# Reading the interface of a minibinder for a YlbF family regulator

A glutamate sits one helical turn from a phenylalanine on the target, the YlbF family regulator from Eubacteriales, placing a negative charge beside a hydrophobic surface. Facing it is a three-helix minibinder of 87 residues.

Target sequence: MNVYDEAHNLAHAIKNSNEFLEFDRMRGEIEKDEQVSEMLRDMQKLQLEIQTSQIQGQEVDEALISQIQSLGTMLATKPLAAEYMKAEATFSLMMNDVFQIIGDAVGMR

Starting binder sequence: SEQEQEELRESVELIKRLIQKIIRELREARRRGPGGENEIKSQKAKKKAVQAIAVAIQQLFRMDPDNELYKELLEALKELVIALLAQ

This is the structural model for those sequences.
């Protein structure tokens, strides 16, 4: 069994899931709106900074949390952005489940 | 745009640096062997690896596969997976 081949098969299954397909569709819609796209990129960068800090066991800067909350609130008032964020959140939940399965398999209990 | 590409590069580099740090932790834990304090460090490194894989994959799905930075991140992800499974 080749781990790389099985990882490729998993990626294929993810890309064909309803969760990914809806997320991918909404990404295409967001690209048509430059202002929303920029705000989403800004929020995603802040999310990443928080996630990487948390993984390393570092304290998360409260200013970053406040910035994300402010951007999220503004984006939620824009229907296209709200729909995208819902689709991304749904996809993220599926991915969390997938990685929980992987974590269990490699002994993360 | 060029600004968008530079912002994307910053995000990719942040994840790559995280990945390289975790790979070093995994390799160090394997070198020292099982037991004691090293076992705790080994389990923490494995947990971090799974979390970083999730972060990397999420970032990849936000990117155009034709972007050169996509390939860079994918290669880093593959290296992390290999290091994790060598445990």
């Amino acid at each position: 069994m080749n781990v790389y081949d099985e990882a490729h098969n998993l990626a294929h299954a993810i890309k064909n899931s309803n969760e990914f397909l809806e997320f991918d569709r909404m990404r295409g819609e967001i690209e048509k709106d430059e202002q929303v796209s920029e705000m989403l990129r800004d929020m995603q960068k802040l999310q990443l900074e928080i996630q990487t800090s948390q993984i390393q066991g570092q304290e998360v800067d409260e200013a970053l949390i406040s910035q994300i909350q402010s951007l999220g609130t503004m984006l939620a008032t824009k229907p296209l952005a709200a729909e995208y964020m819902k689709a991304e959140a749904t996809f993220s939940l599926m991915m969390n489940d997938v990685f929980q399965i992987i974590g269990d398999a490699v002994g993360m209990r | 745009s060029e600004q968008e590409q530079e912002e994307l590069r910053e995000s990719v580099e942040l994840i790559k640096r995280l990945i390289q740090k975790i790979i070093r932790e995994l390799r160090e834990a394997r070198r020292r062997g099982p037991g004691g304090e090293n076992e705790i460090k080994s389990q923490k490194a494995k947990k971090k690896a799974v979390q970083a894989i999730a972060v990397a994959i999420q970032q990849l799905f936000r990117m155009d596969p034709d972007n050169e930075l996509y390939k860079e991140l994918l290669e880093a992800l593959k290296e992390l997976v290999i290091a994790l499974l060598a445990q």

All structures and outcomes here are computed, and none has been checked by experiment. Each variant is compared with the parent sequence, the best design up to that point, and mutations always refer to the binder.

## The edges and the hydrophobic face

What does Glu4Val/Val50Arg do? Glu4, in helix 1, forms a salt bridge with target Arg41 but lies near target Glu34, while Val50, in helix 2, grazes target Met108. The variant ranks better and becomes the parent sequence. Val4 still rests against Arg41, Arg50 reaches target Arg109, and binder Val81 meets Met108, although binder Gln58 loses a hydrogen bond to target Gln51. Relief of charge repulsion or the new packing could be responsible, and neither mutation can be credited alone.

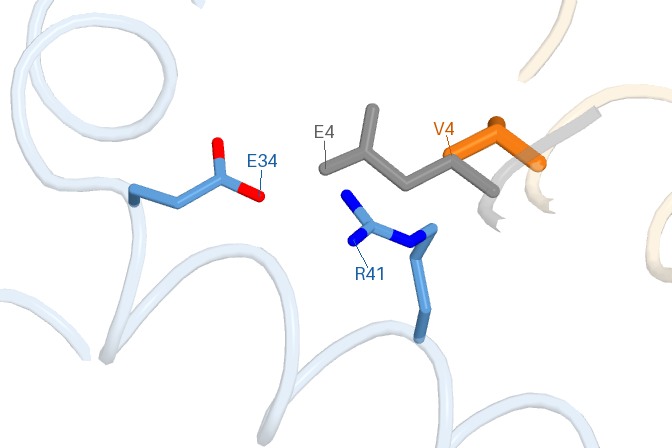
Glu4Val beside target Glu34 and Arg41, with the old side chain gray, the new one orange and target residues blue. The close-ups each come from a single predicted structure, whose polar contacts are dashed; only those that persist from model to model count as bonds in the text.

How does Ile57Gln/Leu84Phe fare, given that Ile57 in helix 2 lies against target Phe99 and Leu84 in helix 3 against target Met108? Predicted binding is about the same, so the parent sequence stays. Both replacements keep those partners, which may explain why a few losses at binder Ile53 and Arg62 are tolerated.

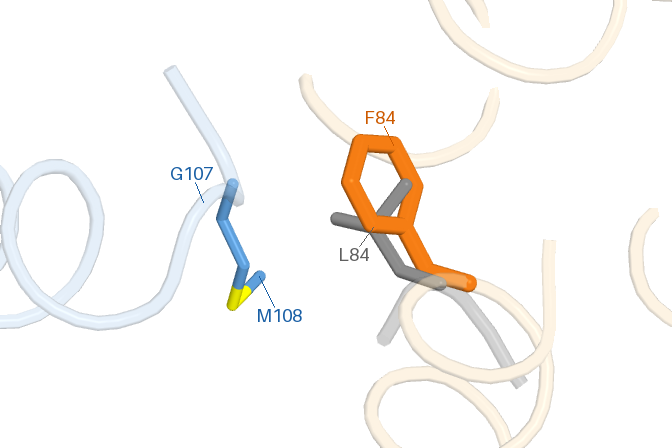
Leu84Phe with target Gly107 and Met108.

Binder Leu85 also leans on target Met108, so what follows from Leu85Phe? The ranking holds level. The ring extends to target Val106 while binder Val81 loses Met108, possibly an even trade.

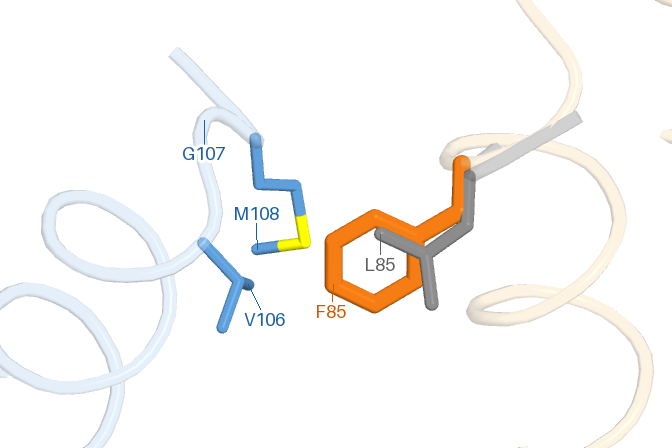
Leu85Phe with target Val106, Gly107 and Met108.

What about Val55Leu/Leu85Ala, which enlarges a helix 2 residue touching target Gln51 and shrinks one touching target Met108? The modelled interface is no better or worse. Leu55 adds target Leu48, and even alanine still reaches Met108, suggesting that size matters little at position 85.

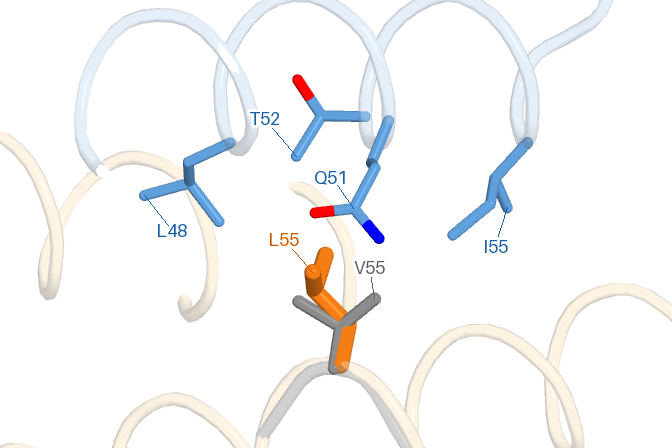
Val55Leu with target Leu48, Gln51, Thr52 and Ile55.

How does helix 2 respond to Ile57Val/Phe61Val? Ile57 contacts target Phe99, while Phe61 lies against target Phe91 and Met95 and makes a backbone hydrogen bond to target Arg27. The pair ranks about the same and is not kept. Val57 shifts to target Met95 and Asn96, and Val61 touches target Phe23, Phe91 and Met95. This surface apparently does not require an aromatic ring from the binder.

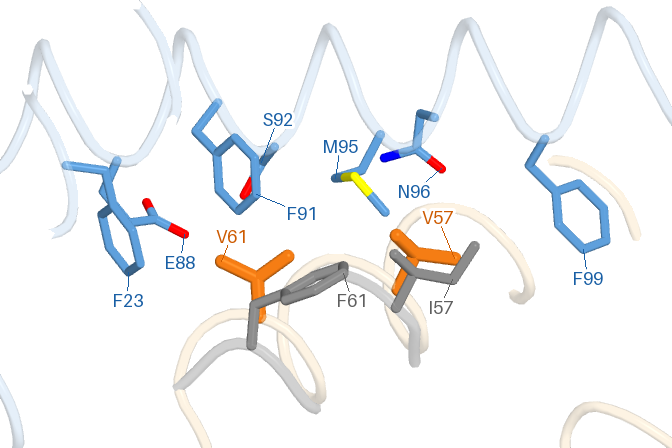
Phe61Val and Ile57Val with target Phe23, Phe91, Met95, Asn96 and Phe99.

## Helix 1 and the aromatic patch

Lys21, in binder helix 1, donates a hydrogen bond to target Gln56. What happens with Lys21Asn? Predicted binding is essentially unchanged. The shorter asparagine only brushes Gln56, so the bond seems to contribute little.

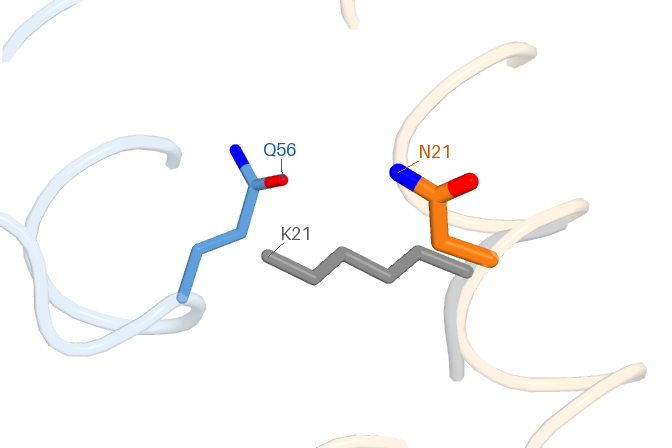
Lys21Asn with target Gln56.

What is the effect of Leu14Phe, where the helix 1 leucine nestles among target Leu48, Glu49 and Thr52? The modelled interface deteriorates. Phe14 retains only a glancing contact with Leu48, and binder Arg62 loses its packing against target Glu88. A broad, rigid ring probably cannot settle where the leucine fits.

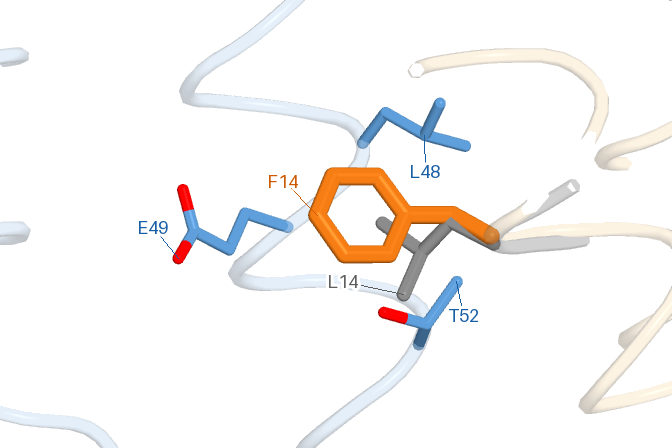
Leu14Phe with target Leu48, Glu49 and Thr52.

Where does Phe61Ile rank, replacing the ring that rests on target Phe91 and Met95? It ranks better and is carried forward in the parent sequence. Ile61 keeps both partners and the backbone bond to target Arg27, and adds target Phe23 and Ser92. Binder Val81 also gains target Phe99. The branched chain may fit this patch better than a flat ring while filling more of it than valine, though valine appears only alongside another mutation.

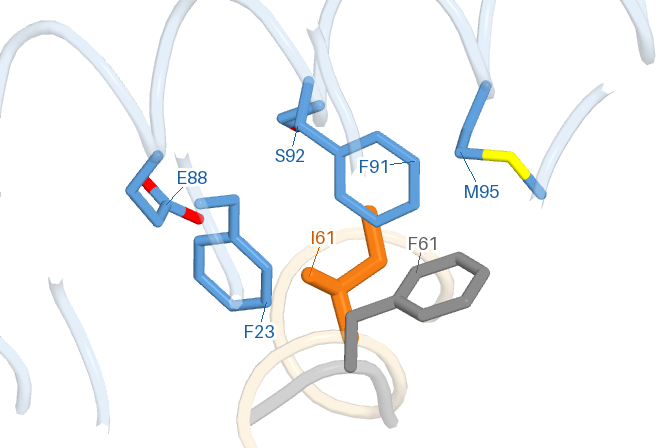
Phe61Ile with target Phe23, Glu88, Phe91, Ser92 and Met95.

How does Lys21Arg compare with the lysine bonded to target Gln56? The two rank alike. Arginine preserves both the charge and the hydrogen bond, and seems to offer nothing further.

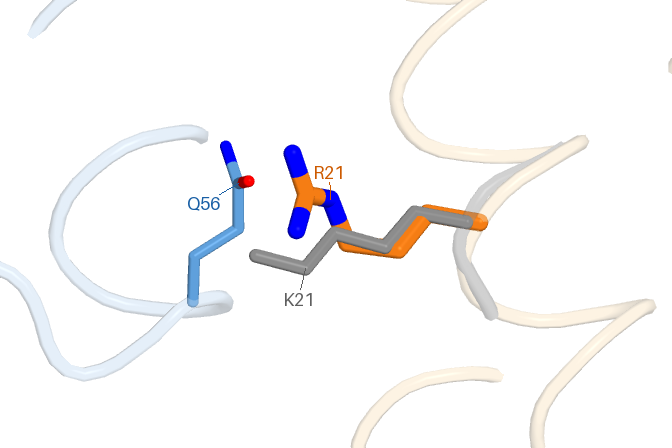
Lys21Arg with target Gln56.

## The target's tail and the surface around Phe99

What comes of Lys46Trp/Leu84Val? Lys46 in helix 2 skims target Arg109, and Leu84 sits against target Met108, both partners lying in the terminal loop. This variant is predicted to bind worse. Trp46 lies along Arg109 and Val84 still meets Met108, but binder Ile61 loses its backbone bond to target Arg27. The local contacts do not explain the decline or show which mutation causes it.

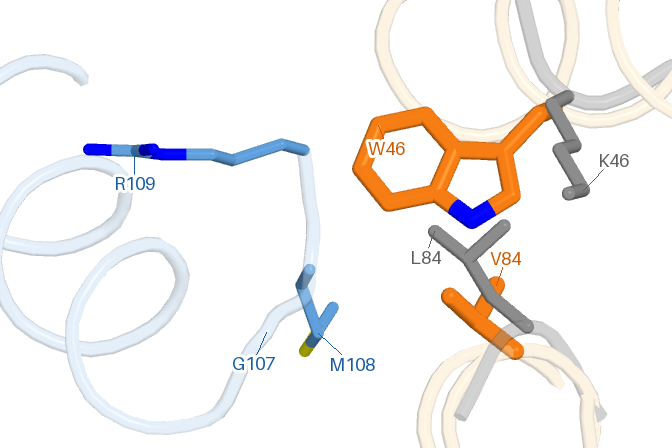
Leu84Val and Lys46Trp with target Gly107, Met108 and Arg109.

Binder Ile57 now touches target Asn96 and Phe99, so what does Ile57Arg do? Predicted binding is weaker. Arg57 keeps Phe99 but leaves Asn96, and binder Ile53 and Val81 both lose Phe99. New polar links, from binder Glu7 to target Arg41 and binder Gln58 to target Ser92, do not compensate. Since glutamine and valine are tolerated here in paired mutations, the likely trouble is a long, charged side chain disturbing a hydrophobic cluster.

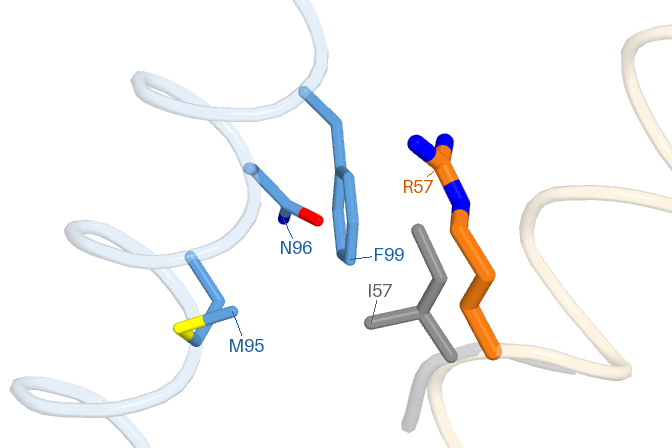
Ile57Arg with target Met95, Asn96 and Phe99.

## The polar contacts of helices 1 and 2

What if Lys21Gln puts a neutral amide in place of the lysine bonded to target Gln56? The ranking hardly moves. Gln21 has no lasting contact with the target, again suggesting a dispensable bond.

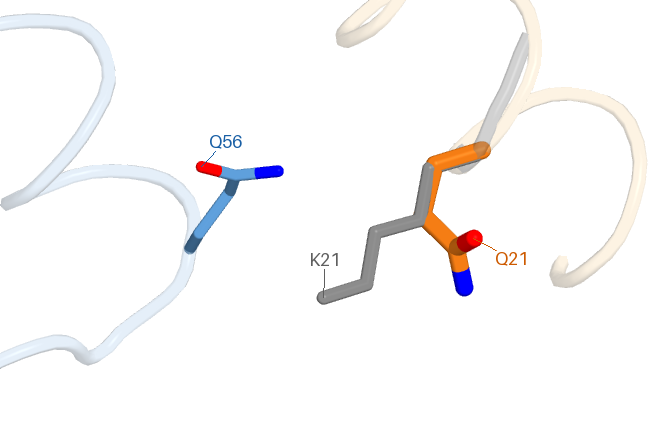
Lys21Gln with target Gln56.

How does Leu14Lys fare in the leucine's place among target Leu48, Glu49 and Thr52? It is predicted to bind about as well as the parent sequence, which keeps leucine. Lys14 maintains those contacts and adds a salt bridge to Glu49, while binder Gln58 regains its hydrogen bond to target Gln51. Unlike a phenylalanine ring, lysine's flexible hydrocarbon stem can plausibly stand in for leucine, with its charge met by the glutamate.

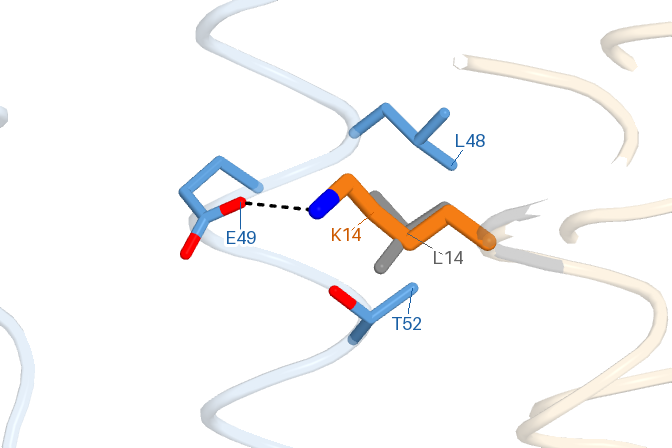
Leu14Lys with target Leu48, Glu49 and Thr52.

With Lys21Leu, a hydrocarbon replaces the hydrogen-bond donor facing target Gln56. What results? The variant ranks level with the parent sequence. Leu21 makes only slight contact with Gln56, and the position appears indifferent to the charged, polar and nonpolar residues tried.

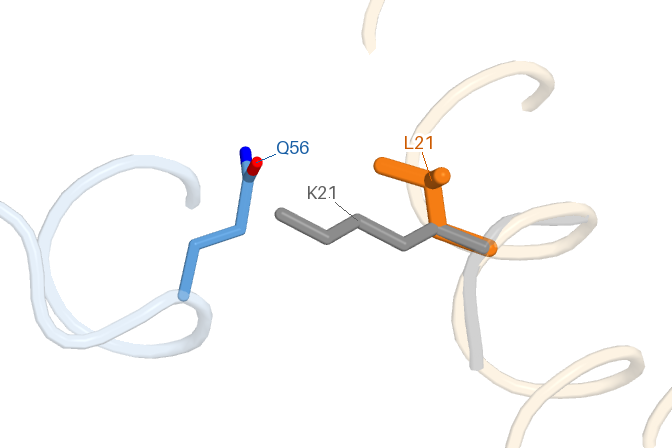
Lys21Leu with target Gln56.

What does Gln58Leu change, at a helix 2 position loosely touching target Gln51, Glu88 and Ser92? Predicted binding stays much as it is. Leu58 settles against Glu88, but a nonpolar group probably gains little beside a carboxylate.

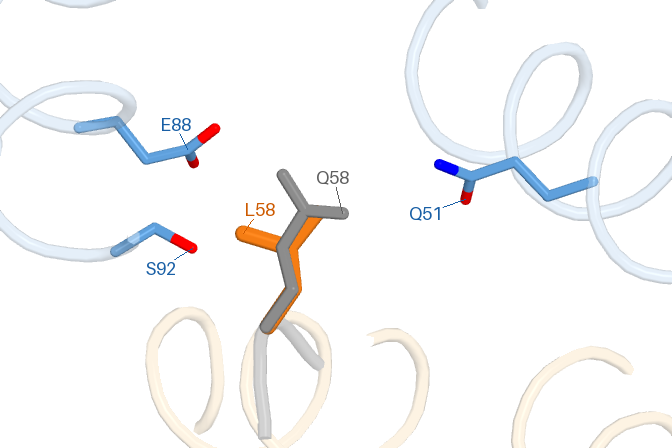
Gln58Leu with target Gln51, Glu88 and Ser92.

How does Lys21Gln/Arg62Tyr rank? Lys21 bonds to target Gln56, while Arg62 in helix 2 lies against target Gln44 and forms a salt bridge with target Glu88. The variant ranks far worse. Gln21 grazes Gln56, and Tyr62 touches Gln44 and Glu88 but offers the latter a neutral hydrogen bond in place of the salt bridge. Binder Val81 also loses target Phe99. Because Lys21Gln alone makes no appreciable difference, Arg62Tyr is the probable cause, most plausibly through loss of the charge pair.

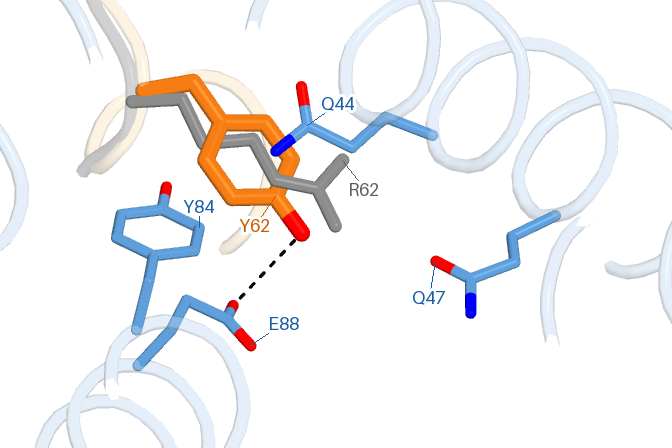
Arg62Tyr with target Gln44, Gln47, Tyr84 and Glu88.

Glu10 in binder helix 1 forms a salt bridge with target Lys45. What follows from Glu10Phe? The modelled interface holds steady. The ring lies against target Lys45 and Glu49, binder Glu7 pairs with target Arg41, and binder Ile61 reaches target Glu88. These gains may offset the missing bridge.

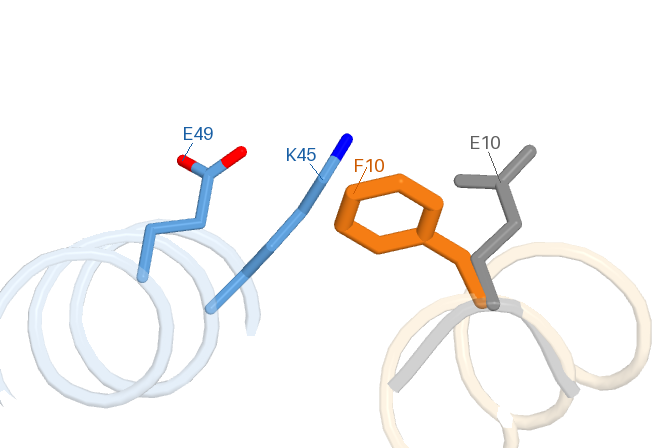
Glu10Phe with target Lys45 and Glu49.

What happens when Ala54Arg lengthens a helix 2 residue that scarcely reaches target Asn96? There is no real change in rank. Arg54 rests against Asn96 without forming a salt bridge, so the site seems to have room for the larger residue but little use for its charge.

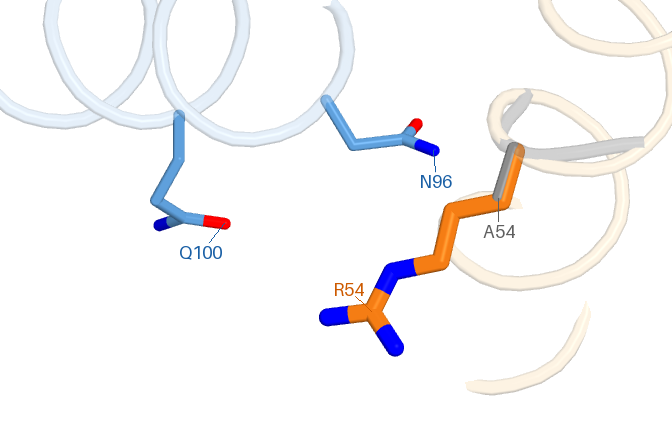
Ala54Arg with target Asn96 and Gln100.

How does Glu7Gly fare, removing a helix 1 carboxylate close to target Asp42? Predicted binding is comparable, and the mutation is not kept. Gly7 makes no persistent contact, binder Glu10 nestles against target Lys45, and binder Ile61 loses its backbone bond to target Arg27. Any relief from repulsion may be cancelled by glycine's poor support for a helix.

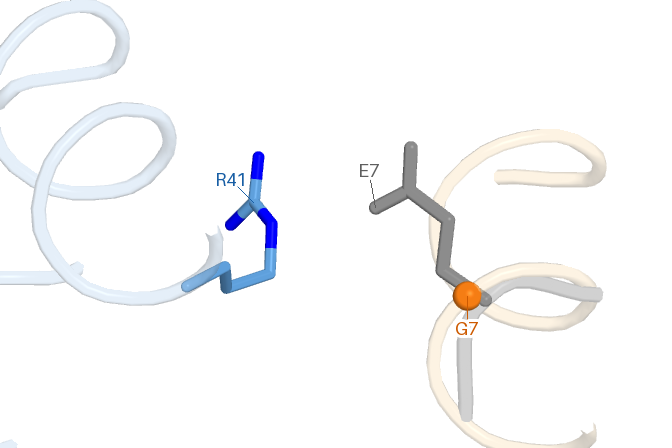
Glu7Gly with target Arg41.

## The whole interface

The best design is Glu4Val/Val50Arg/Phe61Ile. It ranks far better than the start, and its interface is predicted with confidence.

Final binder sequence: SEQVQEELRESVELIKRLIQKIIRELREARRRGPGGENEIKSQKAKKKARQAIAVAIQQLIRMDPDNELYKELLEALKELVIALLAQ

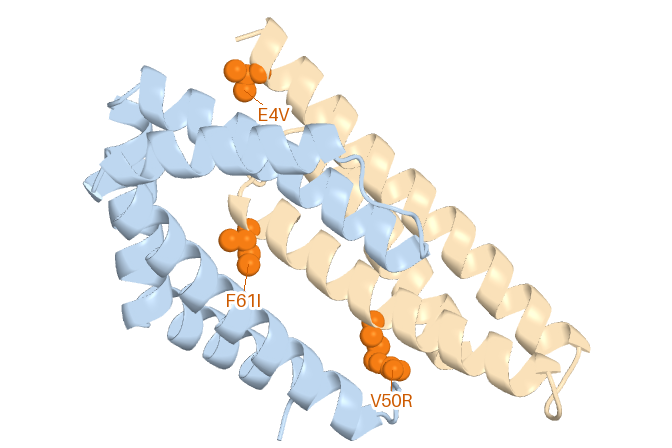
The final complex, with the target pale blue, the binder pale orange and the side chains that differ from the start as orange spheres.

The predictions favor a binder whose helix 2 combines hydrophobic packing with a well-placed positive charge. That means isoleucine at position 61 against target Phe23, Phe91 and Met95, an uncharged residue of modest size at 57 beside target Phe99, and arginine at 62 paired with target Glu88. On helix 1, position 14 suits leucine or a flexible lysine lying among target Leu48, Glu49 and Thr52. At the edges, binder Val4 by target Arg41 and binder Arg50, which bonds to the backbone of target Arg109 in the final model, are favored as a pair.

Binder positions 21 and 85 accept varied side chains, and 7, 10, 54, 55 and 58 tolerate the replacements tried. The predictions argue against phenylalanine at 14, arginine at 57, the combination Lys46Trp/Leu84Val and, above all, trading the charge of Arg62 for tyrosine.